Designing a two-helix binder for a DUF6911 family protein

Near the end of our target's chain, a tryptophan sits in a loop, offering a broad aromatic ring at one edge of the binding site. The target is a DUF6911 family protein from Pseudomonadota, and our starting design is a 74-residue minibinder. Every structure and binding effect here is predicted by computation, and none is measured.

The target sequence is: MDTRIRMEEMIKNKKDGPTIFELSYLIKINDHSSKNIINPKINETRAALECAFENGGYVHLDIYSEDGFFLERLDMTSIGKKYRLVYLRFYCDYKEQLYEWWEPGDSPFRDFVRFGDDNWDARTVCSDISVAQDIFEELLTSGDLISGLLQMRSDWNPKP

The starting binder is: SKEELREVSRMFIDMFEELFRQFRQARNELRLESDDDDEDLEEELEELREMFQEMFEELQDEYVEMVAELRKNR

Predicted structure:
Amino acid sequence: MDTRIRMEEMIKNKKDGPTIFELSYLIKINDHSSKNIINPKINETRAALECAFENGGYVHLDIYSEDGFFLERLDMTSIGKKYRLVYLRFYCDYKEQLYEWWEPGDSPFRDFVRFGDDNWDARTVCSDISVAQDIFEELLTSGDLISGLLQMRSDWNPKP
Amino acid sequence: SKEELREVSRMFIDMFEELFRQFRQARNELRLESDDDDEDLEEELEELREMFQEMFEELQDEYVEMVAELRKNR
Repeated sequence: MDTRIRMEEMIKNKKDGPTIFELSYLIKINDHSSKNIINPKINETRAALECAFENGGYVHLDIYSEDGFFLERLDMTSIGKKYRLVYLRFYCDYKEQLYEWWEPGDSPFRDFVRFGDDNWDARTVCSDISVAQDIFEELLTSGDLISGLLQMRSDWNPKP
Repeated sequence: SKEELREVSRMFIDMFEELFRQFRQARNELRLESDDDDEDLEEELEELREMFQEMFEELQDEYVEMVAELRKNR
């Protein structure tokens, strides 16, 4: 109870106030360290996504309150021109904190696929970079994910 | 300071990410091993959710307390 009340009070003003975006990305083929950009431009974000998609790597778009409280992370991890998207909303109830992208429609389960060291439902792996580009752009420009969230499902409510 | 809060936030984000990764892998292992009975799978998933929910809430408590402490000292 105390934790929930404290969380609600902290959340009360977080999304309504100014926020800070941080783009972080690593390109697997390059020997260079990861790069961080505060309040990135749309073209910087699109370039990072394309580079990670083509070469392997990851891209994070993080949102903090103006005073540094963590709010959200949108994550793309890419291997072999395929990727997964994960969206974390720290301030929400636990059932709405963690989302992953699922292909559209009601396609039945077909297989798990190896992606890196892990096995994932094939329906959560995407090979169309424009999907990630649109979702990252929505979050960056509007500060919220509404259309993109319709393409995602909570980890607590995956497809059968 | 604002910089201190961001450093603390980054540390906790890393811990949250690892916890989320562990949850997803445990969930996926249960689904991979079980193709037969939806009711047995759902019960096991609910137990898994409850276990990780407690761990997430403990980590959230620590983060919220640290943020409150840093805000007091500004």

That tryptophan is the target's W156. The binder's first helix lies across the target's strands, from Y64 and R73 over L88 and L98 toward W120 and D155. Its second helix runs back past the target's W156, F90 and M7. Each round makes three mutations in the binder and compares the result with the best design so far, the reference. Because they come together, explanations for any single mutation are inferences.

We begin with I to L at position 13, R to P at 71 and R to I at 74: a worse binder, by prediction. On the first helix, L13 keeps the target's F70 and R73 but loses Y64. Proline removes a salt bridge to the target's D67 and may disturb the end of the second helix. Position 74, in the tail, has no lasting contact either way.

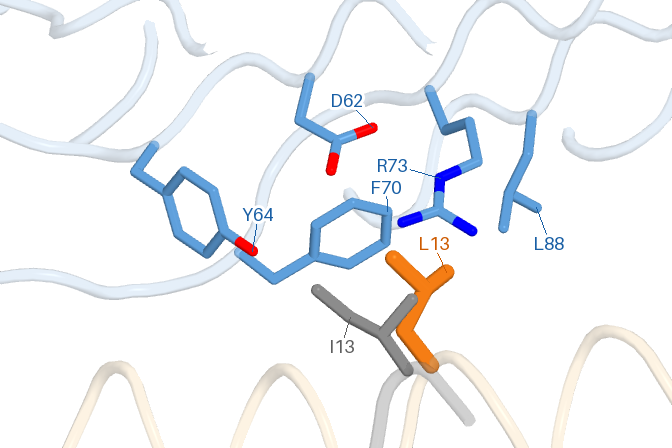
I to L at position 13 beside the target's Y64, F70 and R73, with the old side chain gray, the new one orange and target residues blue. In every panel, a dashed line is a polar contact in that particular model; the discussion ignores those that don't recur across predictions.

Once we make F to Y at position 16, E to R at 17 and R to Y at 74, the binder is expected to grip more loosely than the reference. Y16 adds the target's L88 and a hydrogen bond to Q97, while position 17 swaps a salt bridge with the target's R73 for one with D75. These look reasonable, but the binder's F20, R24 and V64 each lose a packing contact.

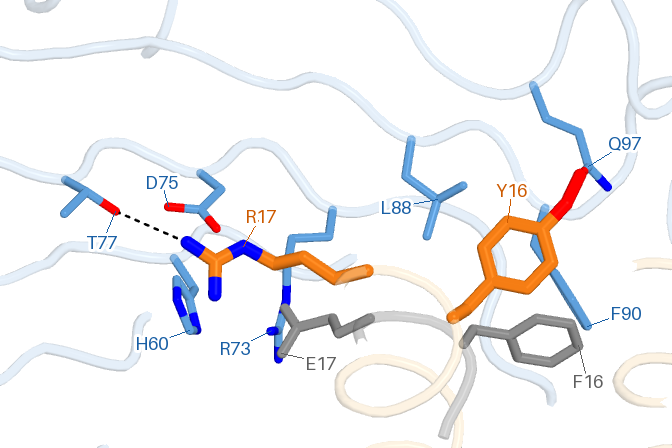
F to Y at position 16 and E to R at 17, with the target's R73, D75, L88, F90 and Q97.

In round three, R to E at position 21, D to P at 61 and Y to P at 63 sharply decrease predicted affinity. Reversing the charge removes the salt bridge to the target's D118. The prolines give up packing on the target's T3, F69 and F90, and the binder shifts. Proline lacks the backbone hydrogen that a helix needs, so the second helix probably suffers.

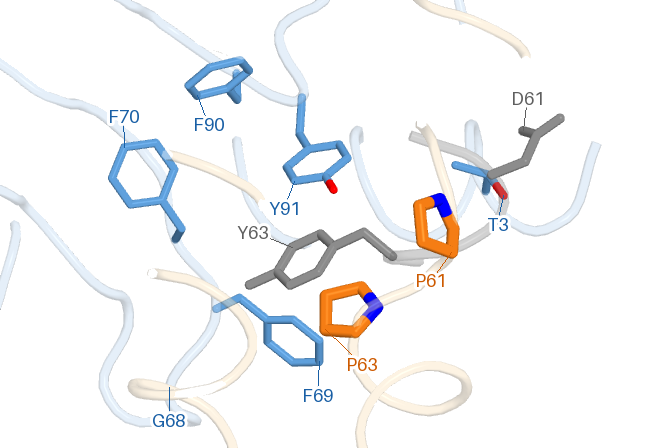
D to P at position 61 and Y to P at 63, with the target's T3, F69, F70 and F90.

Next, L to Q at position 5, R to P at 10 and E to V at 17 are expected to lower affinity. Q5 only grazes the target's G68, where leucine packs, and the salt bridges from positions 10 and 17 to the target's E22 and R73 disappear. We keep the starting design.

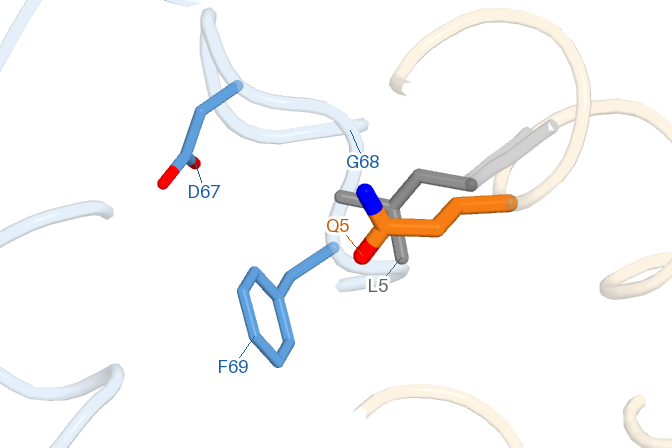
L to Q at position 5, near the target's D67, G68 and F69.

Round five brings I to V at position 13, E to R at 65 and R to H at 71: a better predicted binder. V13 keeps the target's F70 and R73 and, like leucine, loses Y64, so that loss alone hardly explains round one. H71 gives up the bridge to the target's D67 but relieves a likely repulsion from K14. Position 65 makes no stable contact, while the binder's Q60 and D61 now engage the target's R4. This becomes the reference.

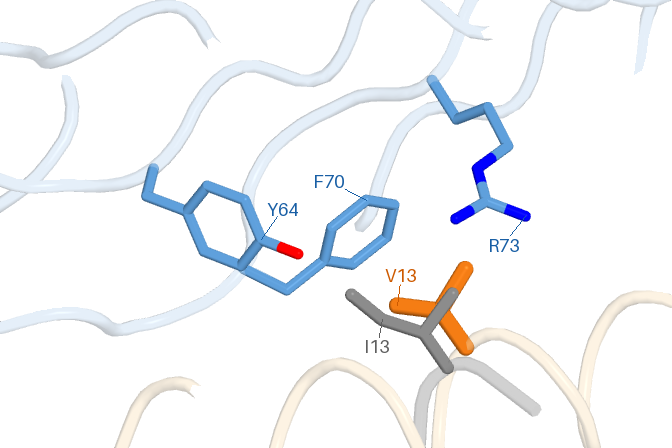
I to V at position 13, with the target's Y64, F70 and R73.

With D to S at position 14, E to I at 17 and R to K at 24, the modelled grip is looser. S14 loses a salt bridge to the target's R73, and I17 no longer packs on that arginine. K24 pairs with the target's E100 as well as D155, so removing both acids beside R73 is the likelier problem.

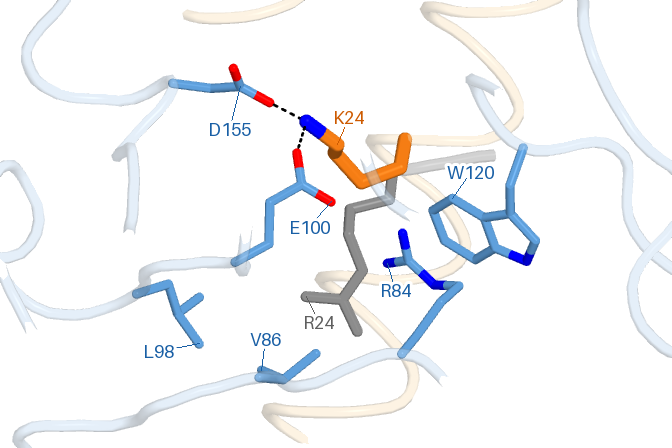
R to K at position 24, with the target's E100, W120 and D155.

Changing E to L at position 17, L to N at 32 and Q to K at 53 greatly decreases computed affinity. L17 only brushes the strands, where glutamate packs on the target's R73. N32 still meets the target's F112, though with a polar group, and K53 adds W156 to its contact with Y94. These contacts do not readily explain so large a drop.

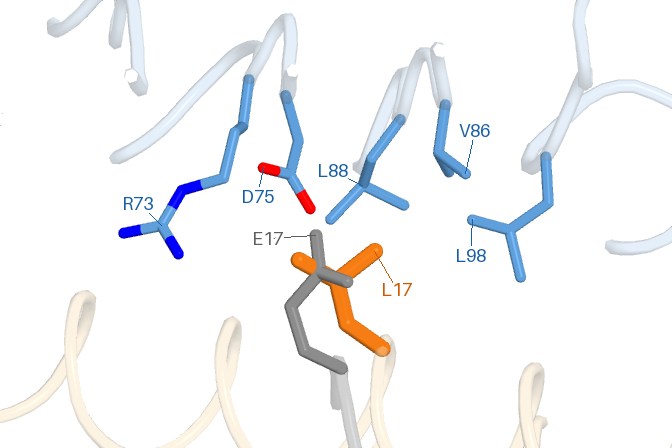
E to L at position 17, over the target's R73, D75, V86 and L88.

In round eight, F to I at position 20, F to N at 23 and Q to A at 60 are expected to lower affinity greatly. All three side chains shrink. I20 keeps the target's L98 but loses L88, N23 loses D155, and A60 trades F90 and several hydrogen bonds for contact with M7. The middle of the interface is probably underfilled.

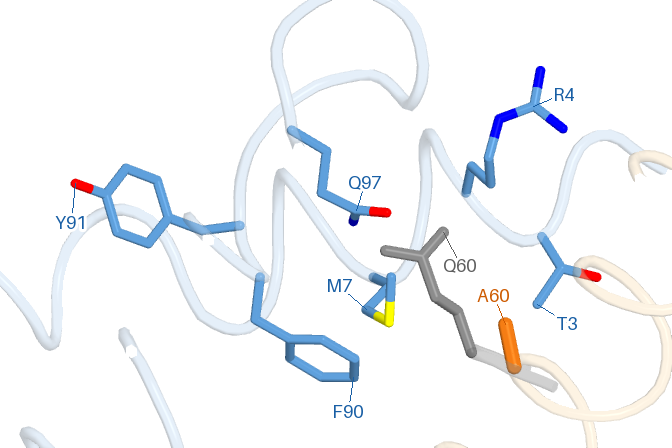
Q to A at position 60, with the target's R4, M7, F90 and Q97.

Now take N to V at position 28, E to R at 42 and F to W at 56: a better binder in the model. On the second helix, phenylalanine packs only on the target's W156. Tryptophan also reaches L88 and L98 and hydrogen bonds to Q97, plausibly filling spare hydrophobic space. V28 replaces a hydrogen bond to the target's N119 backbone with packing, and R42 stays clear. We carry all three forward.

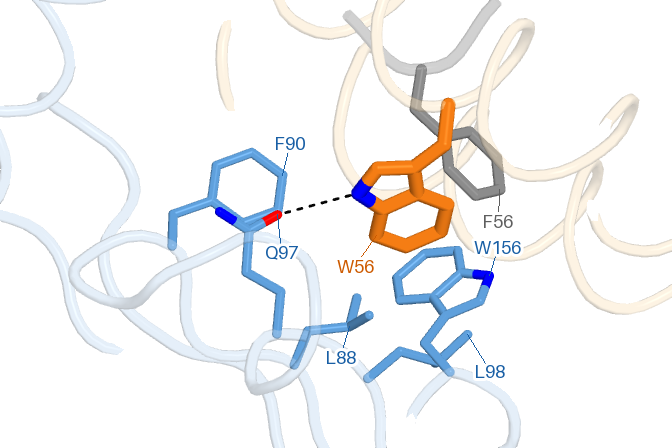
F to W at position 56, with the target's L88, Q97, L98 and W156.

Once R to H at position 6, R to Q at 10 and Q to L at 60 are made, the binder is predicted to grip more tightly. H6 hydrogen bonds to the target's E22 and Y64. Q10 gives up the E22 salt bridge but bonds to D62, Y64 and R73, since its amide can both donate and accept. L60 packs on the target's M7, F90 and Q97, where glutamine now makes only glancing contacts. This is our new reference.

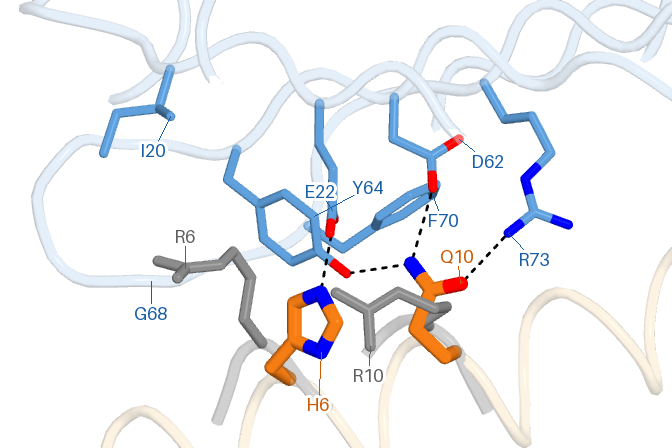
R to H at position 6 and R to Q at 10, with the target's E22, D62, Y64 and R73.

In round eleven, L to I at position 32, E to H at 57 and L to I at 60 strongly decrease predicted affinity. I32 still meets the target's F112, and H57 gains packing on R4 and Y94. But I60 keeps only the target's M7, and the binder's D61 loses its bridge to R4. Branching close to the backbone may leave isoleucine unable to reach as leucine does.

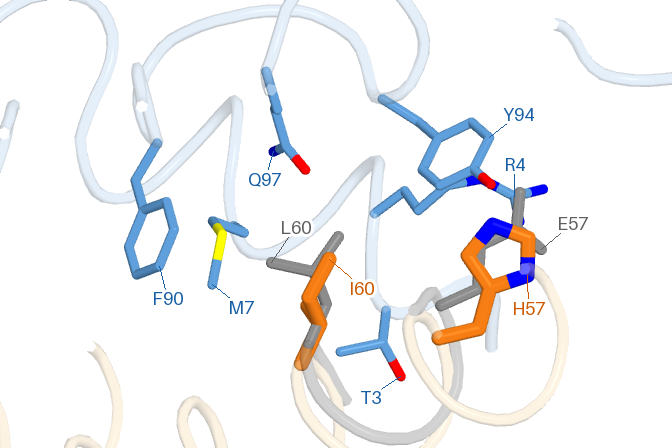
E to H at position 57 and L to I at 60, with the target's R4, M7, F90 and Y94.

Then F to L at position 20, R to M at 21 and Q to I at 53 are expected to lower affinity steeply. In this reference, F20 spans the target's V86, L98 and E100, whereas leucine reaches only L98. M21 and I53 still pack, but lose the salt bridge to the target's D118 and the hydrogen bond to Y94, respectively.

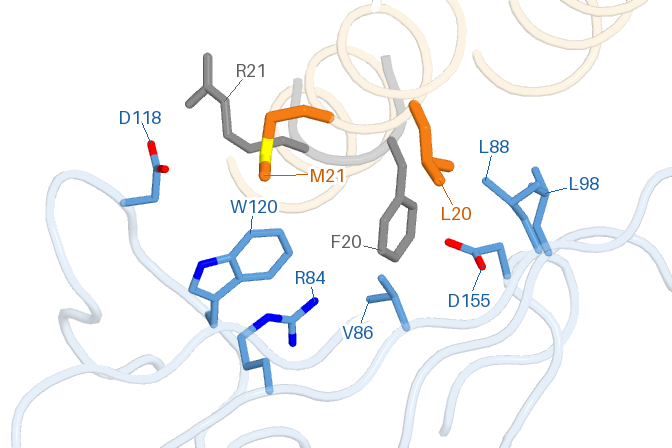
F to L at position 20 and R to M at 21, with the target's V86, L98, D118 and W120.

Round thirteen has F to Y at position 20, Q to K at 53 and V to L at 64: a worse predicted binder. Y20 hydrogen bonds to the target's E100 but loses V86, so a ring alone may not suffice. K53 keeps the target's Y94 and loses W156. The longer L64 leaves the target's I5, M7 and M10 for R4 and E8.

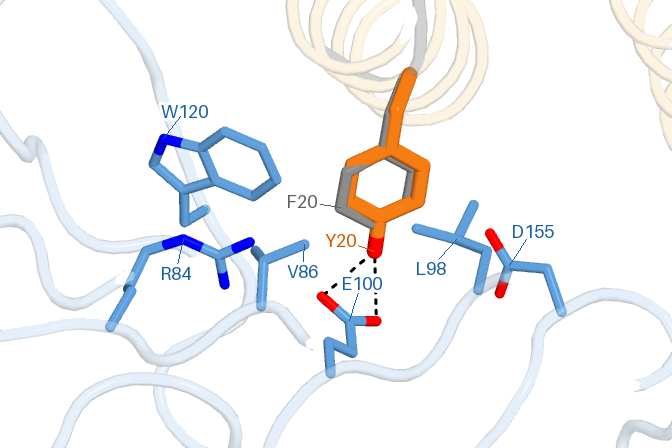
F to Y at position 20, with the target's V86, L98 and E100.

After K to R at position 2, V to H at 13 and D to W at 61, the computed grip is much looser. R2 loses the target's E66 and D67, and W61 gains packing but gives up the R4 salt bridge. H13 bonds to the target's Y64 and R73, yet the binder's H6 and Q10 each lose a hydrogen bond, perhaps through crowding.

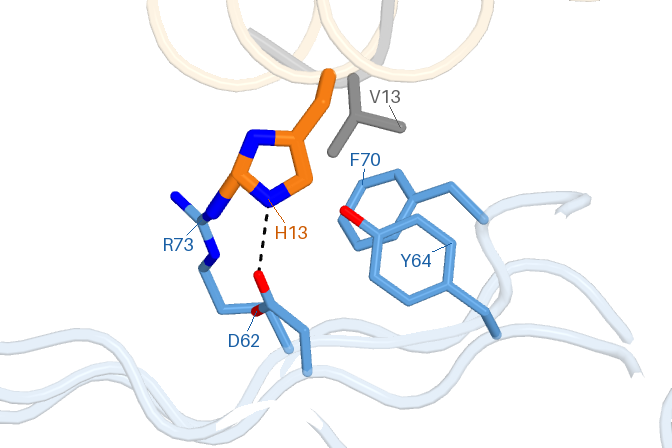
V to H at position 13, with the old binder laid onto the new pose beside the target's D62, Y64, F70 and R73.

Changing Q to R at position 10, D to E at 14 and R to N at 74 decreases modelled affinity. R10 loses glutamine's three hydrogen bonds, and E14, despite keeping its charge, loses the bridge to the target's R73. Position 74 remains out of contact. Length and geometry seem to matter here.

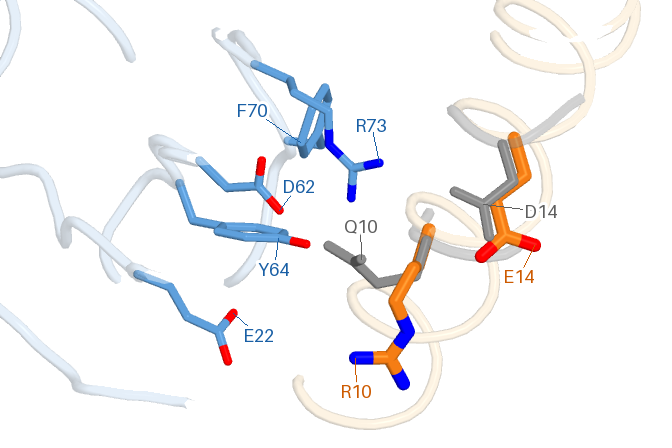
Q to R at position 10 and D to E at 14, with the target's D62, Y64 and R73.

In round sixteen, R to K at position 49, V to K at 64 and V to I at 67 are expected to leave affinity about the same. K49 and K64 gain hydrogen bonds to the target's backbone at D155 and I5. I67 keeps the target's F69 but loses M10, and the binder's D61 loses its salt bridge. Gains and losses may cancel, and the reference stays.

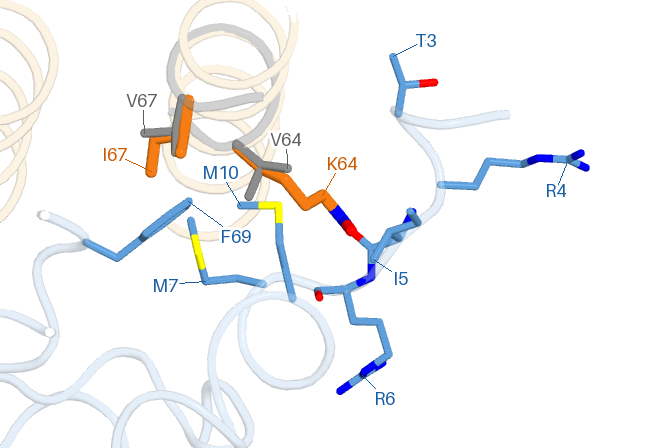
V to K at position 64 and V to I at 67, with the target's I5, M7, M10 and F69.

Next come K to R at position 2, F to L at 20 and L to F at 32: a far worse binder, by prediction. R2 loses the hydrogen bond to the target's E66 backbone, while F32 retains F112. Again L20 reaches only the target's L98, and the binder's W56 loses L88, suggesting that these two large side chains support each other.

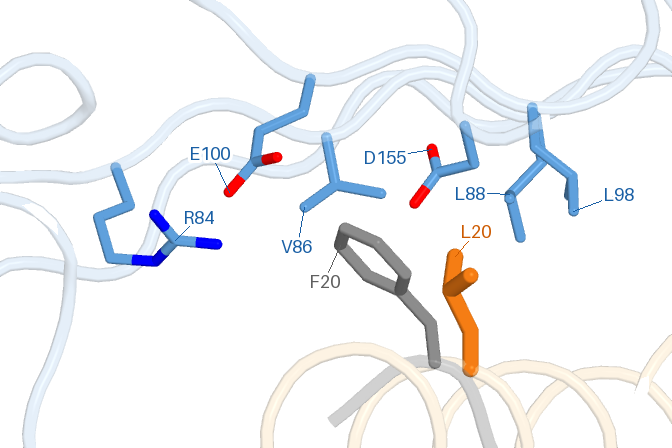
F to L at position 20, with the target's V86, L88, L98 and E100.

Once we make F to Y at position 23, R to K at 24 and R to Y at 31, the binder is expected to grip more tightly. Y23 keeps its packing on the target's D155 and adds a hydrogen bond through its hydroxyl. K24 preserves the bridges to the target's E100 and D155, so lysine probably is not the trouble in round six. Y31 meets the target's F112, as arginine does. All three enter the reference.

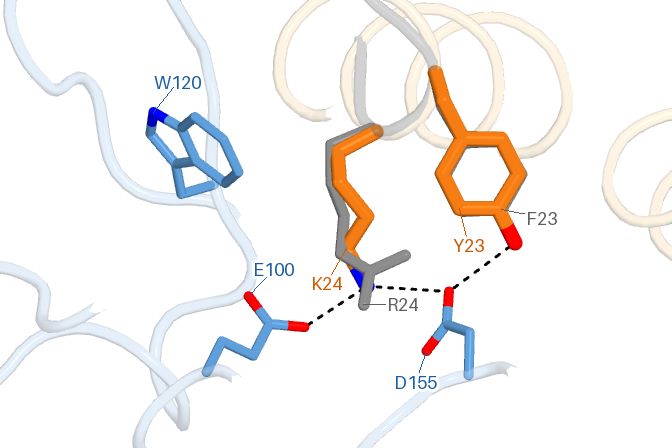
F to Y at position 23 and R to K at 24, with the target's E100, W120 and D155.

In round nineteen, K to P at position 24, Y to F at 63 and H to R at 71 greatly decrease predicted affinity. F63 keeps the target's M7 and F90, and R71 regains both the D67 bridge and the unfavorable closeness to K14. Proline loses the bridges to the target's E100 and D155 and may bend the first helix, since the binder's R21 and Y23 also lose their polar contacts.

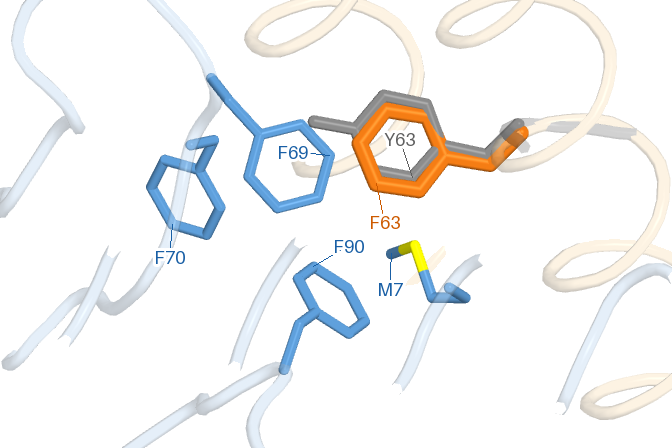
Y to F at position 63, with the target's M7, F69 and F90.

Our best design is therefore that of round eighteen, combining the mutations of rounds five, nine, ten and eighteen. It is predicted to bind far better than the start, with a confidently modelled interface.

Its sequence is: SKEELHEVSQMFVDMFEELFRQYKQARVELYLESDDDDEDLREELEELREMFQEMWEELLDEYVRMVAELHKNR

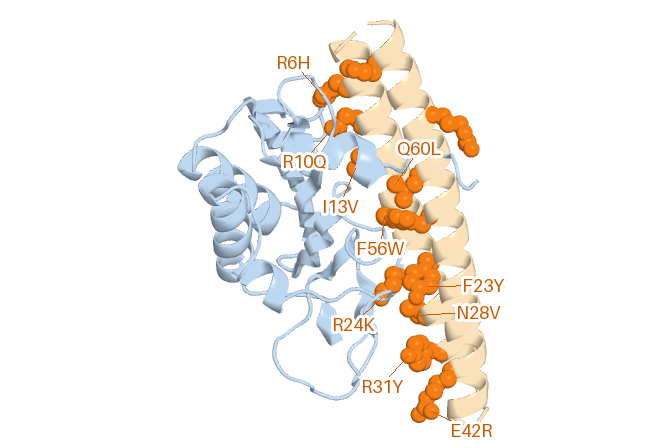
The final complex, with the target pale blue, the binder pale orange and side chains that differ from the start as orange spheres.

So what does this target want? The predictions favor a well-filled hydrophobic center: the binder's F20 over the target's V86 and L98, W56 against L88, L98 and W156, and L60 against M7 and F90. Toward one end, they favor a compact valine at binder position 13, with H6, Q10, D14 and E17 serving the polar patch of the target's E22, D62, Y64 and R73. Toward the other, they favor positive side chains at 21 and 24 for the target's D118, E100 and D155, a tyrosine at 23 for D155, and nonpolar packing around F112.

The predictions argue against prolines in the helices, smaller side chains at position 20, alanine or isoleucine at 60, and stripping away the acids beside the target's R73. Each of these lessons comes from mutations made in groups, so those that recur, at positions 17 and 20 and with proline, deserve the most weight.